# Nanobody substitutions against a BamD-like protein

The target was a bacterial protein containing an outer membrane lipoprotein BamD-like domain, and the sequence used may cover only one domain.

Target sequence: MFQNHIMISALVAFAVITDSVTSQNRIEAAESELVAAKQGYLDAIKNKSDLEAAAFKYAEVVMTSPVLAPMEKYPLALALYRQTLAINPDHKQAKDQSQLIIDIYAGLGKEPTDFDLSKIK

The binder was a nanobody of 116 residues.

Starting sequence: QVQLVESGGGLVRTGGSLRLSCAASGSTVDILAAKWYRQAPGLQREWIATIRHDGRVSYASSVEGRFTGSRENEETVYLYLNNLEPEDTAVYYCEVLNWDDLKQYWGQGTQVTVSS

The predicted pose of the binder on its target:
């Protein structure tokens, strides 16, 4: 009885500590991925190189990020997908993803929130 | 300030050809993508072509095979209109996405009229 409580408490504490470390690692990786995609986007602008691909990549990383709330990710991602489409109107994935975001807002009875891409620094 | 000017429109018979030009009058434009649109009286503006920075061109199905977009240089694009039909009668507009500020600019348009 007493030994089982000590073993159960140690296993729970170990699981909580392991889960906390794993969660912190996922957050750091997600933040690092966002920083890298943002930098790739800014570099494409600076170097006048393949902005279509960089905008799309950044939008994809934003949409899949576990560290951004929907209110943060949808306006930014939609603006980046629309910029991708302004450069290449045949971009199927950007078209599909922008429509997905529009449909999410429609389901909430809202219009999409604008995001000013010139504010990305 | 960037100012876009379309030119090369006019009156032509069915089956005729025209070349439209779109150029900035400002010295700072660097075309990332240029789009051609047209608007016939009483209709919505219709996208017809996009000319990308790398020279690749996308076309609307309504004009594919008859119209050719091309890039002259960083500041100038063309639209070649071939086998024109009366249904192609419209004001043709150019829209440019400028590399320098990532803003879009429009021209005033050029009239194309195709007679029977």
């Amino acid at each position: 009885m007493f030994q089982n409580h000590i073993m159960i408490s140690a296993l729970v504490a170990f699981a909580v500590i392991t889960d906390s470390v794993t969660s912190q690692n996922r957050i750091e990786a997600a933040e690092s991925e966002l920083v890298a995609a943002k930098q790739g986007y800014l570099d494409a602008i600076k170097n006048k190189s393949d902005l279509e691909a960089a905008a799309f990549k950044y939008a994809e990383v934003v949409m899949t990020s576990p560290v951004l709330a929907p209110m943060e990710k949808y306006p930014l991602a939609l603006a980046l997908y629309r910029q991708t489409l302004a450069i290449n109107p045949d971009h199927k994935q950007a078209k599909d993803q922008s429509q997905l975001i529009i449909d999410i807002y429609a389901g909430l009875g809202k219009e999409p929130t604008d995001f000013d891409l010139s504010k990305i620094k | 300030q960037v100012q876009l000017v379309e030119s090369g429109g006019g009156l032509v018979r069915t089956g005729g050809s025209l070349r439209l030009s779109c150029a900035a009058s400002g010295s700072t434009v660097d075309i990332l993508a240029a789009k051609w649109y047209r608007q016939a009286p009483g209709l919505q503006r219709e996208w017809i072509a996009t000319i990308r920075h790398d020279g690749r061109v996308s076309y609307a199905s309504s004009v594919e095979g008859r119209f050719t977009g091309s890039r002259e240089n960083e500041e100038t694009v063309y639209l070649y209109l071939n086998n024109l039909e009366p249904e192609d009668t419209a004001v043709y507009y150019c829209e440019v996405l400028n590399w320098d500020d990532l803003k879009q600019y429009w021209g005033q348009g050029t009239q194309v009229t195709v007679s029977s």

The target site combined helical residues, including Ile45, Leu51, Glu52, Ala86 and Ile87, with two loop stretches, Lys48 to Asp50 and Asn88 to Asp90. Numbering runs sequentially along each chain and follows no antibody scheme.

Each variant was built on the best design so far, the current lead, and compared with it. All structures and binding outcomes were computer predictions, not measurements.

## L32V

Binder Leu32, in CDR1, rested against target Ile87 and was replaced by valine. Set against the starting design, the L32V variant was a weaker predicted binder and was dropped.

It could not be placed reliably on the target, so its contacts were unknown. Valine branches closer to the backbone than leucine and may have fitted Ile87 less well.

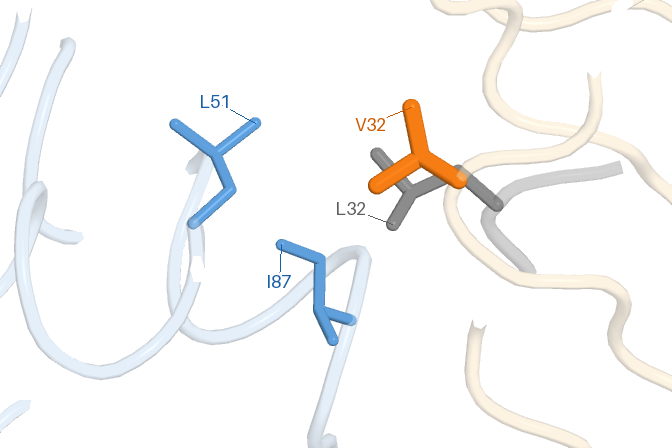
L32V is shown with target Leu51 and Ile87, with the old side chain in gray, the new one in orange and target residues in blue. Dashes in these pictures mark polar contacts in a single prediction; the text follows the consensus of the predictions, so the two can differ.

## Q104S

Binder Gln104, in CDR3, only grazed target Ala86 before it was changed to serine. The predicted effect of Q104S was stronger binding, and the variant became the current lead.

Ser104 made no lasting contact with the target. Trimming a flexible polar side chain at the rim may have helped, but the contacts did not explain the gain.

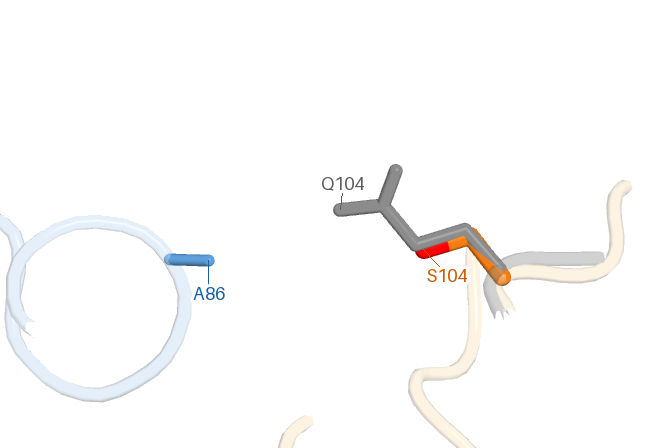
Q104S is shown with target Ala86.

## T28D

Binder Thr28, a CDR1 residue with no stable target contact, was changed to aspartate. When T28D was introduced, the modelled complex was weaker, and the current lead stayed in place.

Asp28 did not engage the target either, so no direct contact accounted for the loss.

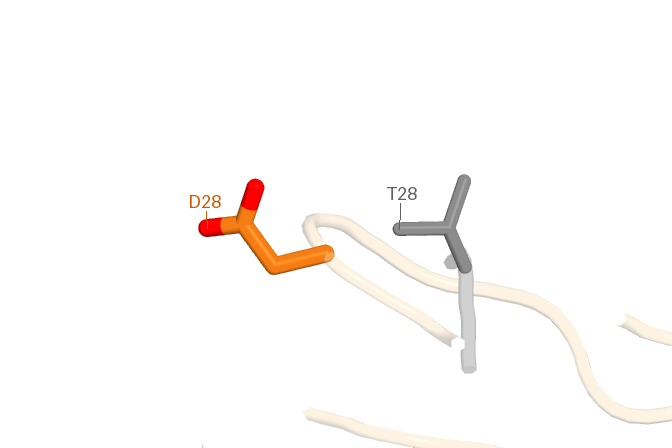
T28D is shown with the old binder laid onto the new pose and no target residue near enough to draw.

## W99F/D100S

Two CDR3 residues changed together: binder Trp99, which lay against target Lys48 and Leu51, and binder Asp100, which formed a salt bridge with Lys48. For the W99F/D100S variant, the interface was predicted to bind worse, and neither substitution was kept.

Phe99 retained both packing partners, but Ser100 only brushed Lys48, and binder Arg52 lost a hydrogen bond to target Asn88. The missing charge, the smaller ring or both could have been responsible.

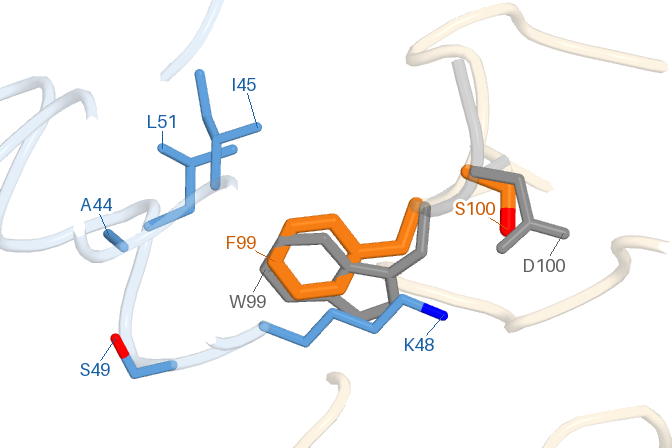
W99F/D100S is shown with target Ala44, Ile45, Lys48, Ser49 and Leu51.

## T28D/Y59F

T28D returned alongside Y59F, which removed a hydroxyl from CDR2. Neither binder Thr28 nor Tyr59 had touched the target consistently. Compared with the current lead, this variant was a stronger predicted binder, and both substitutions were carried forward.

Neither new residue held a target contact, but the interface shifted. Binder Lys35 gained a hydrogen bond to the backbone of target Ala86 and packing against Pro89, while binder Trp47 reached target Asp90. Binder Thr50 lost its packing against target Pro89, and binder Arg52 its contacts with target Asn88. Since T28D alone had been unfavorable, Y59F probably made the difference, although it was never tried without Asp28.

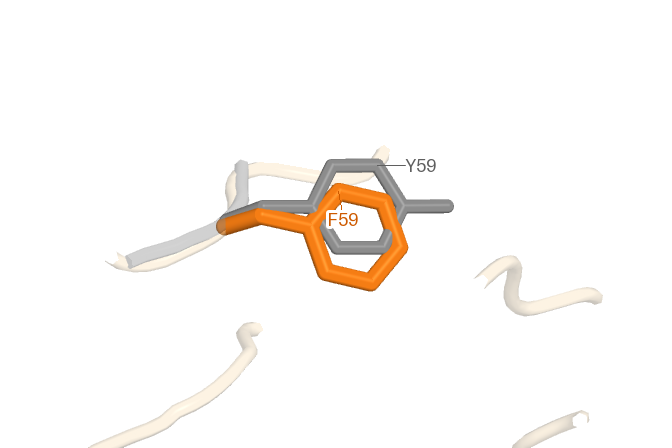
Y59F is shown with the old binder laid onto the new pose and no target residue within drawing range.

## R52F

Binder Arg52, in CDR2, formed a salt bridge with target Glu52 and was replaced by phenylalanine. The expected effect of R52F was weaker binding, so it was set aside.

Phe52 lay against target Ile87 and Asn88. Binder Arg56 switched its salt bridge from target Asp50 to Glu52, and binder Thr50 lost a hydrogen bond to the Ile87 backbone. The new packing apparently did not repay the disruption of these polar contacts.

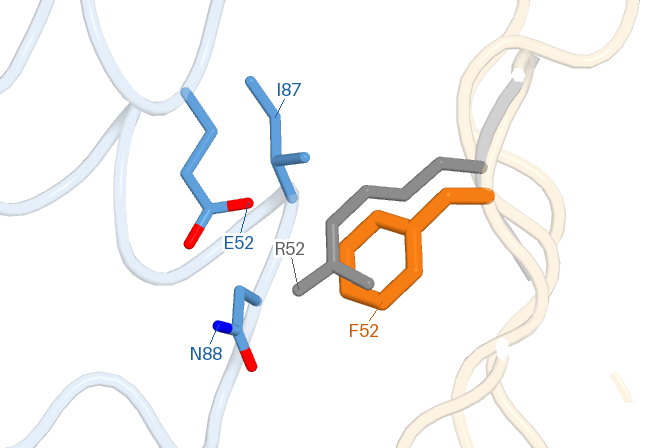
R52F is shown with target Glu52, Ile87 and Asn88.

## V57T

Binder Val57, in CDR2, had no persistent target contact and was exchanged for threonine, which is similar in shape but polar. With V57T introduced, the modelled complex was about as tight as before, and the current lead kept valine.

Thr57 also stayed clear of the target, which plausibly explained why its hydroxyl mattered little.

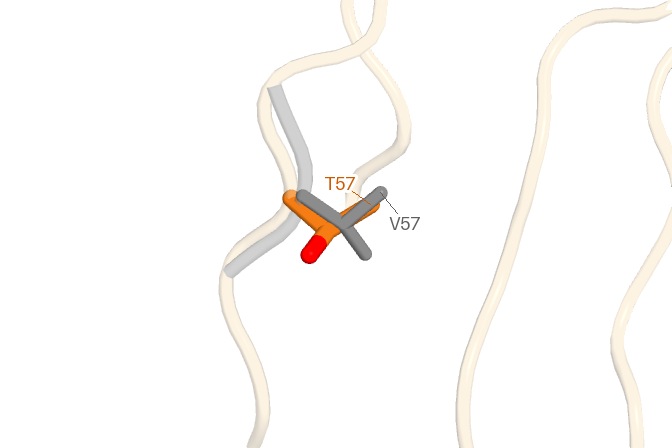
V57T is shown with no target residue close enough to draw.

## N98L

Binder Asn98, in CDR3, had no regular partner on the target and was changed to leucine. For the N98L variant, the interface was computed to bind better, making it the current lead.

Leu98 found no partner either, and neighboring Trp99 lost its packing against target Ile45. The contacts left the gain unexplained, though leucine may have favored a useful loop shape.

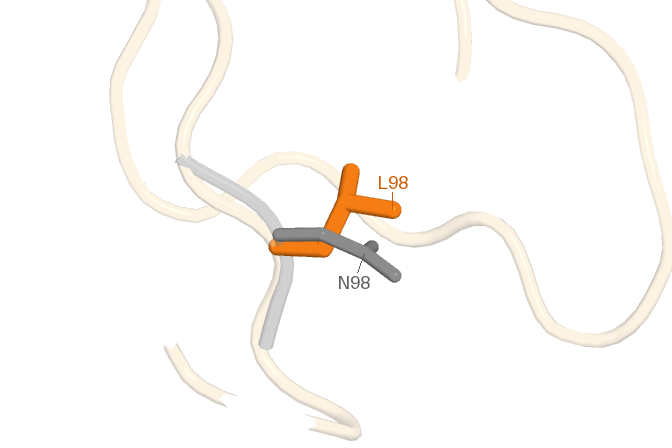
N98L is shown with no target residue in range.

## L32V on the updated lead

Binder Leu32, still resting against target Ile87, was again replaced by valine. Set against the current lead, the variant was a weaker predicted binder and was discarded.

This time the contacts could be read. Val32 still touched Ile87, while binder Leu97 gained packing against that residue and binder Trp99 against target Ile45. The quality of the fit at position 32 seemed to matter more than these additions.

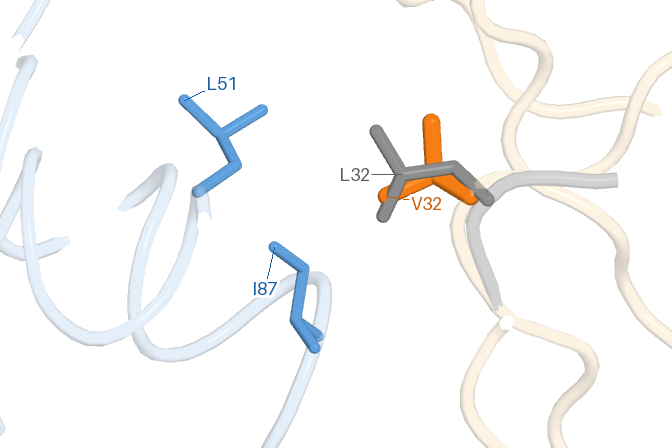
L32V is shown with target Leu51 and Ile87.

## R52L

Binder Arg52, the charged partner of target Glu52, was changed to leucine. The predicted effect of R52L was much weaker binding, and arginine stayed.

Leu52 packed against target Ile87, binder Arg56 picked up Glu52, and binder Leu97 and Leu102 gained packing against target Ile87 and Leu51, respectively. However, binder Thr50 and His53 lost their hydrogen bonds to the target backbone, and binder Lys35 stopped packing against target Ala86. This wider disturbance may explain the size of the loss.

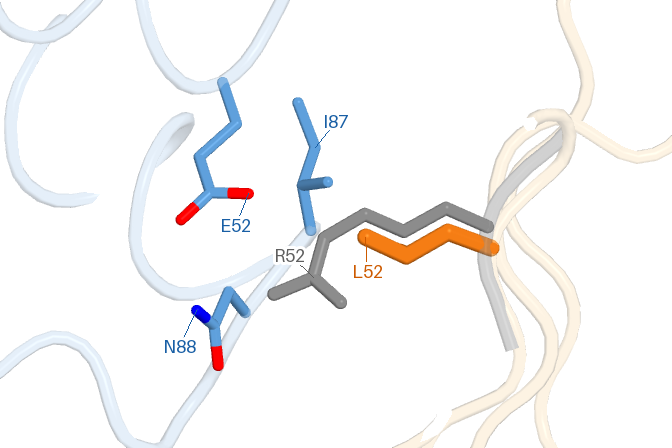
R52L is shown with target Glu52, Ile87 and Asn88.

## A33W

Binder Ala33, in CDR1, made glancing contact with target Ile87 and was enlarged to tryptophan. When A33W was introduced, the predicted complex was far weaker, and the substitution was rejected.

No dependable binding arrangement emerged, so the cause remained uncertain. A position that accommodated a methyl group may have had no room for an indole ring.

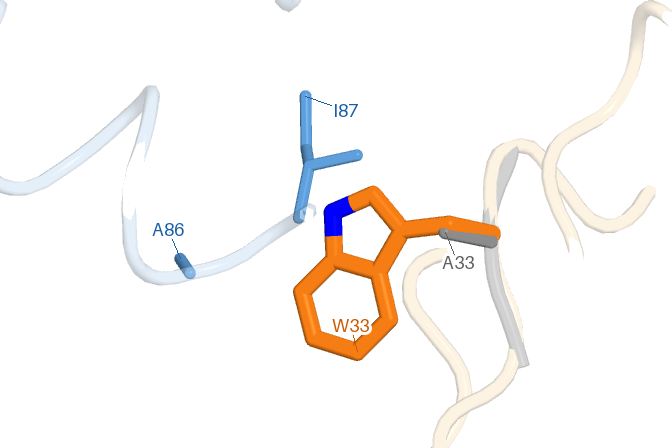
A33W is shown with target Ala86 and Ile87, with the variant laid onto the earlier design's pose.

## K35A

Binder Lys35, in CDR1, hydrogen-bonded to the backbone of target Ala86 and lay against Ala86 and Pro89. For the K35A variant, the interface was expected to bind worse, so lysine was retained.

Ala35 no longer engaged the target, and binder Thr50 lost its bond to target Ile87, although binder Leu97 gained packing there. Lysine probably suited this spot because its long chain supplied packing while its amino group reached a backbone carbonyl.

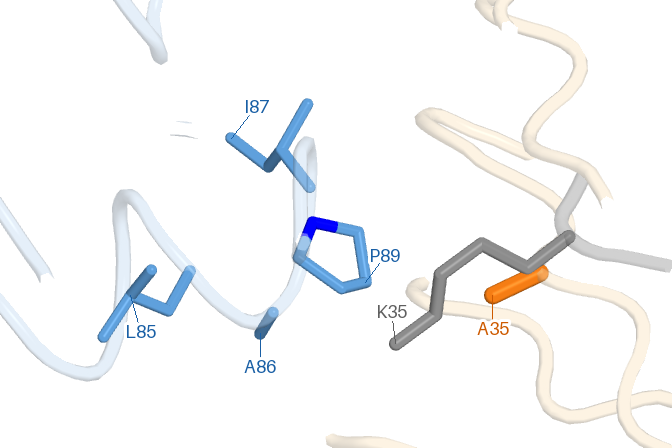
K35A is shown with target Leu85, Ala86, Ile87 and Pro89.

## L32I

Binder Leu32, in contact with target Ile87, was swapped for its isomer isoleucine. Relative to the current lead, the L32I variant was a weaker binder in the prediction and was not adopted.

Ile32 still met Ile87, now joined by binder Leu97. Isoleucine has the size of leucine but branches at the beta carbon, like valine, which suggested that shape mattered here beyond hydrophobicity.

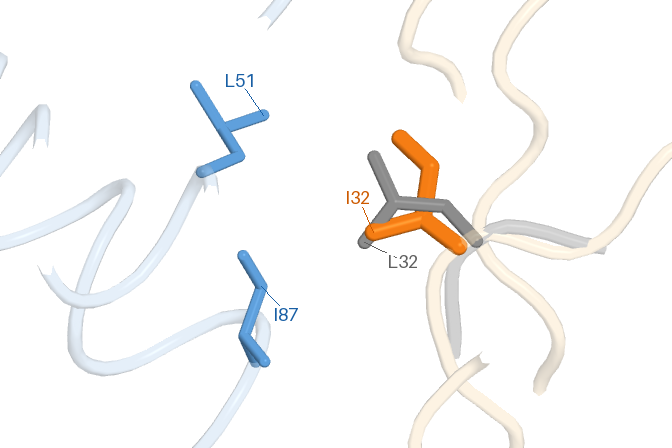
L32I is shown with target Leu51 and Ile87.

## R52F on the updated lead

Phenylalanine again replaced binder Arg52, which still paired with target Glu52, now in a design carrying N98L. The computed effect was weaker binding, and the current lead stood.

Phe52 again met target Ile87 and Asn88, binder Arg56 left target Asp50 for Glu52, and binder Thr50 lost its hydrogen bond. Binder Leu97 also reached Ile87. As with leucine, nonpolar contact seemed a poor exchange for the arginine salt bridge.

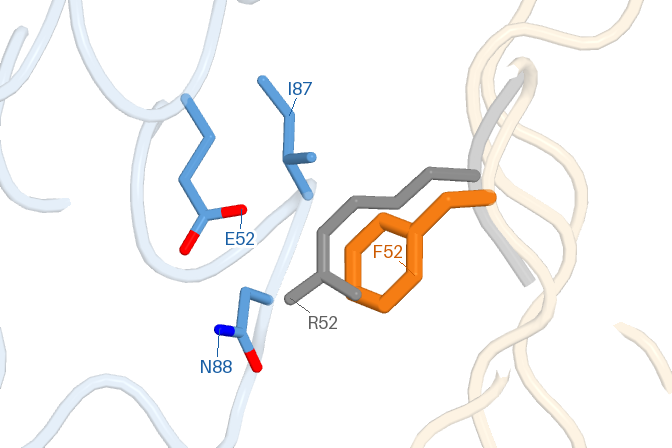
R52F is shown beside target Glu52, Ile87 and Asn88.

## H53W

Binder His53, in CDR2, hydrogen-bonded to the backbone of target Lys48 and leaned on Ser49. With tryptophan in its place, the modelled complex was weaker, and histidine was kept.

Trp53 preserved both contacts and added packing against target Asp50, while binder Trp99 reached target Ser49. These contacts did not explain the loss, though a bulky ring may have cost the charged Asp50 some of its surrounding water.

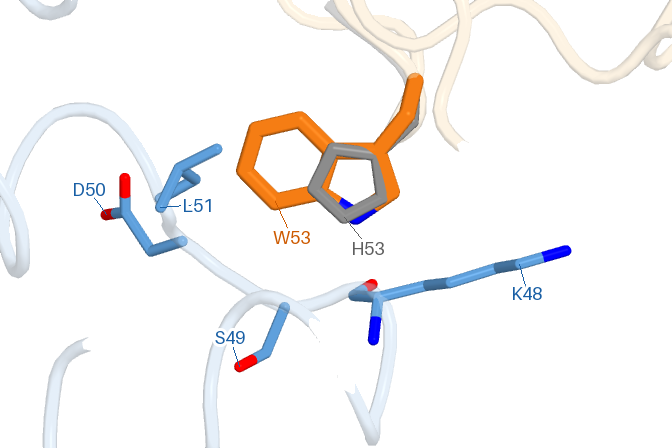
H53W is shown with target Lys48, Ser49, Asp50 and Leu51.

## D30L

Binder Asp30, in CDR1, packed against target Lys48 and formed a salt bridge with it. For the D30L variant, the interface was predicted to bind worse, and aspartate remained.

Leu30 kept the packing but could not pair with the lysine's charge, pointing to the salt bridge as the likely source of the difference.

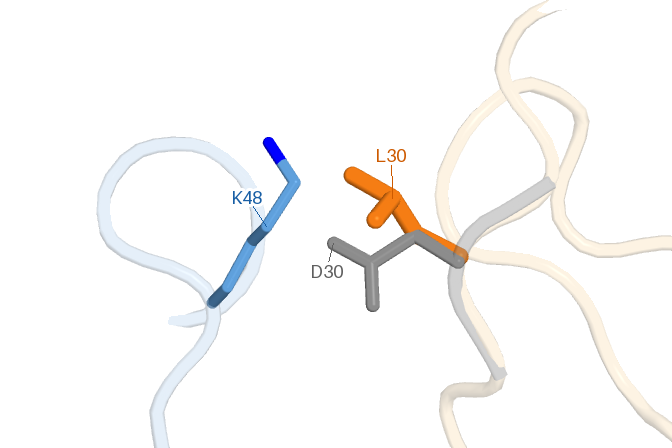
D30L is shown with target Lys48.

## The final design: T28D/Y59F/N98L/Q104S

The best design overall carried T28D/Y59F/N98L/Q104S.

Final sequence: QVQLVESGGGLVRTGGSLRLSCAASGSDVDILAAKWYRQAPGLQREWIATIRHDGRVSFASSVEGRFTGSRENEETVYLYLNNLEPEDTAVYYCEVLLWDDLKSYWGQGTQVTVSS

It was predicted to bind far better than the starting nanobody, and its interface was modelled with confidence. None of the new side chains held a stable target contact, so any benefit from them was probably indirect.

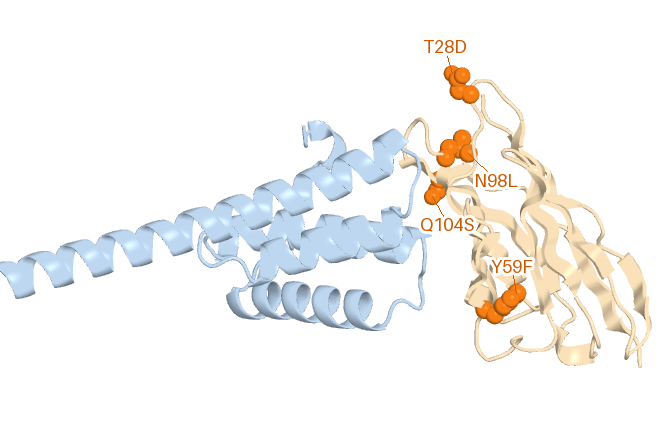
The final complex is shown with the target in pale blue, the binder in pale orange and the side chains that differ from the start as orange spheres.

## What this target wants from a binder

The predictions favored complementary charges, with binder Asp30 facing target Lys48 and binder Arg52 facing target Glu52. Binder Arg56 also paired with target Asp50. Binder Lys35, Thr50 and His53 supplied hydrogen bonds to the target backbone at Ala86, Ile87 and Lys48, respectively.

For packing, the favored design set binder Leu32 against target Ile87, framework Trp47 against target Pro89 and Asp90, binder Trp99 against target Lys48 and Leu51, and binder Leu102 against target Ile45. Binder positions 47, 50, 56 and 102 were never varied, and 99 changed only together with 100, so their requirements were less certain.

The predictions argued against nonpolar residues at binder positions 30 and 52, beta branching at 32, tryptophan at 33 or 53, truncation of Lys35, and the W99F/D100S pair. They favored preserving the main contact residues and exploring nearby positions that made little or no contact with the target.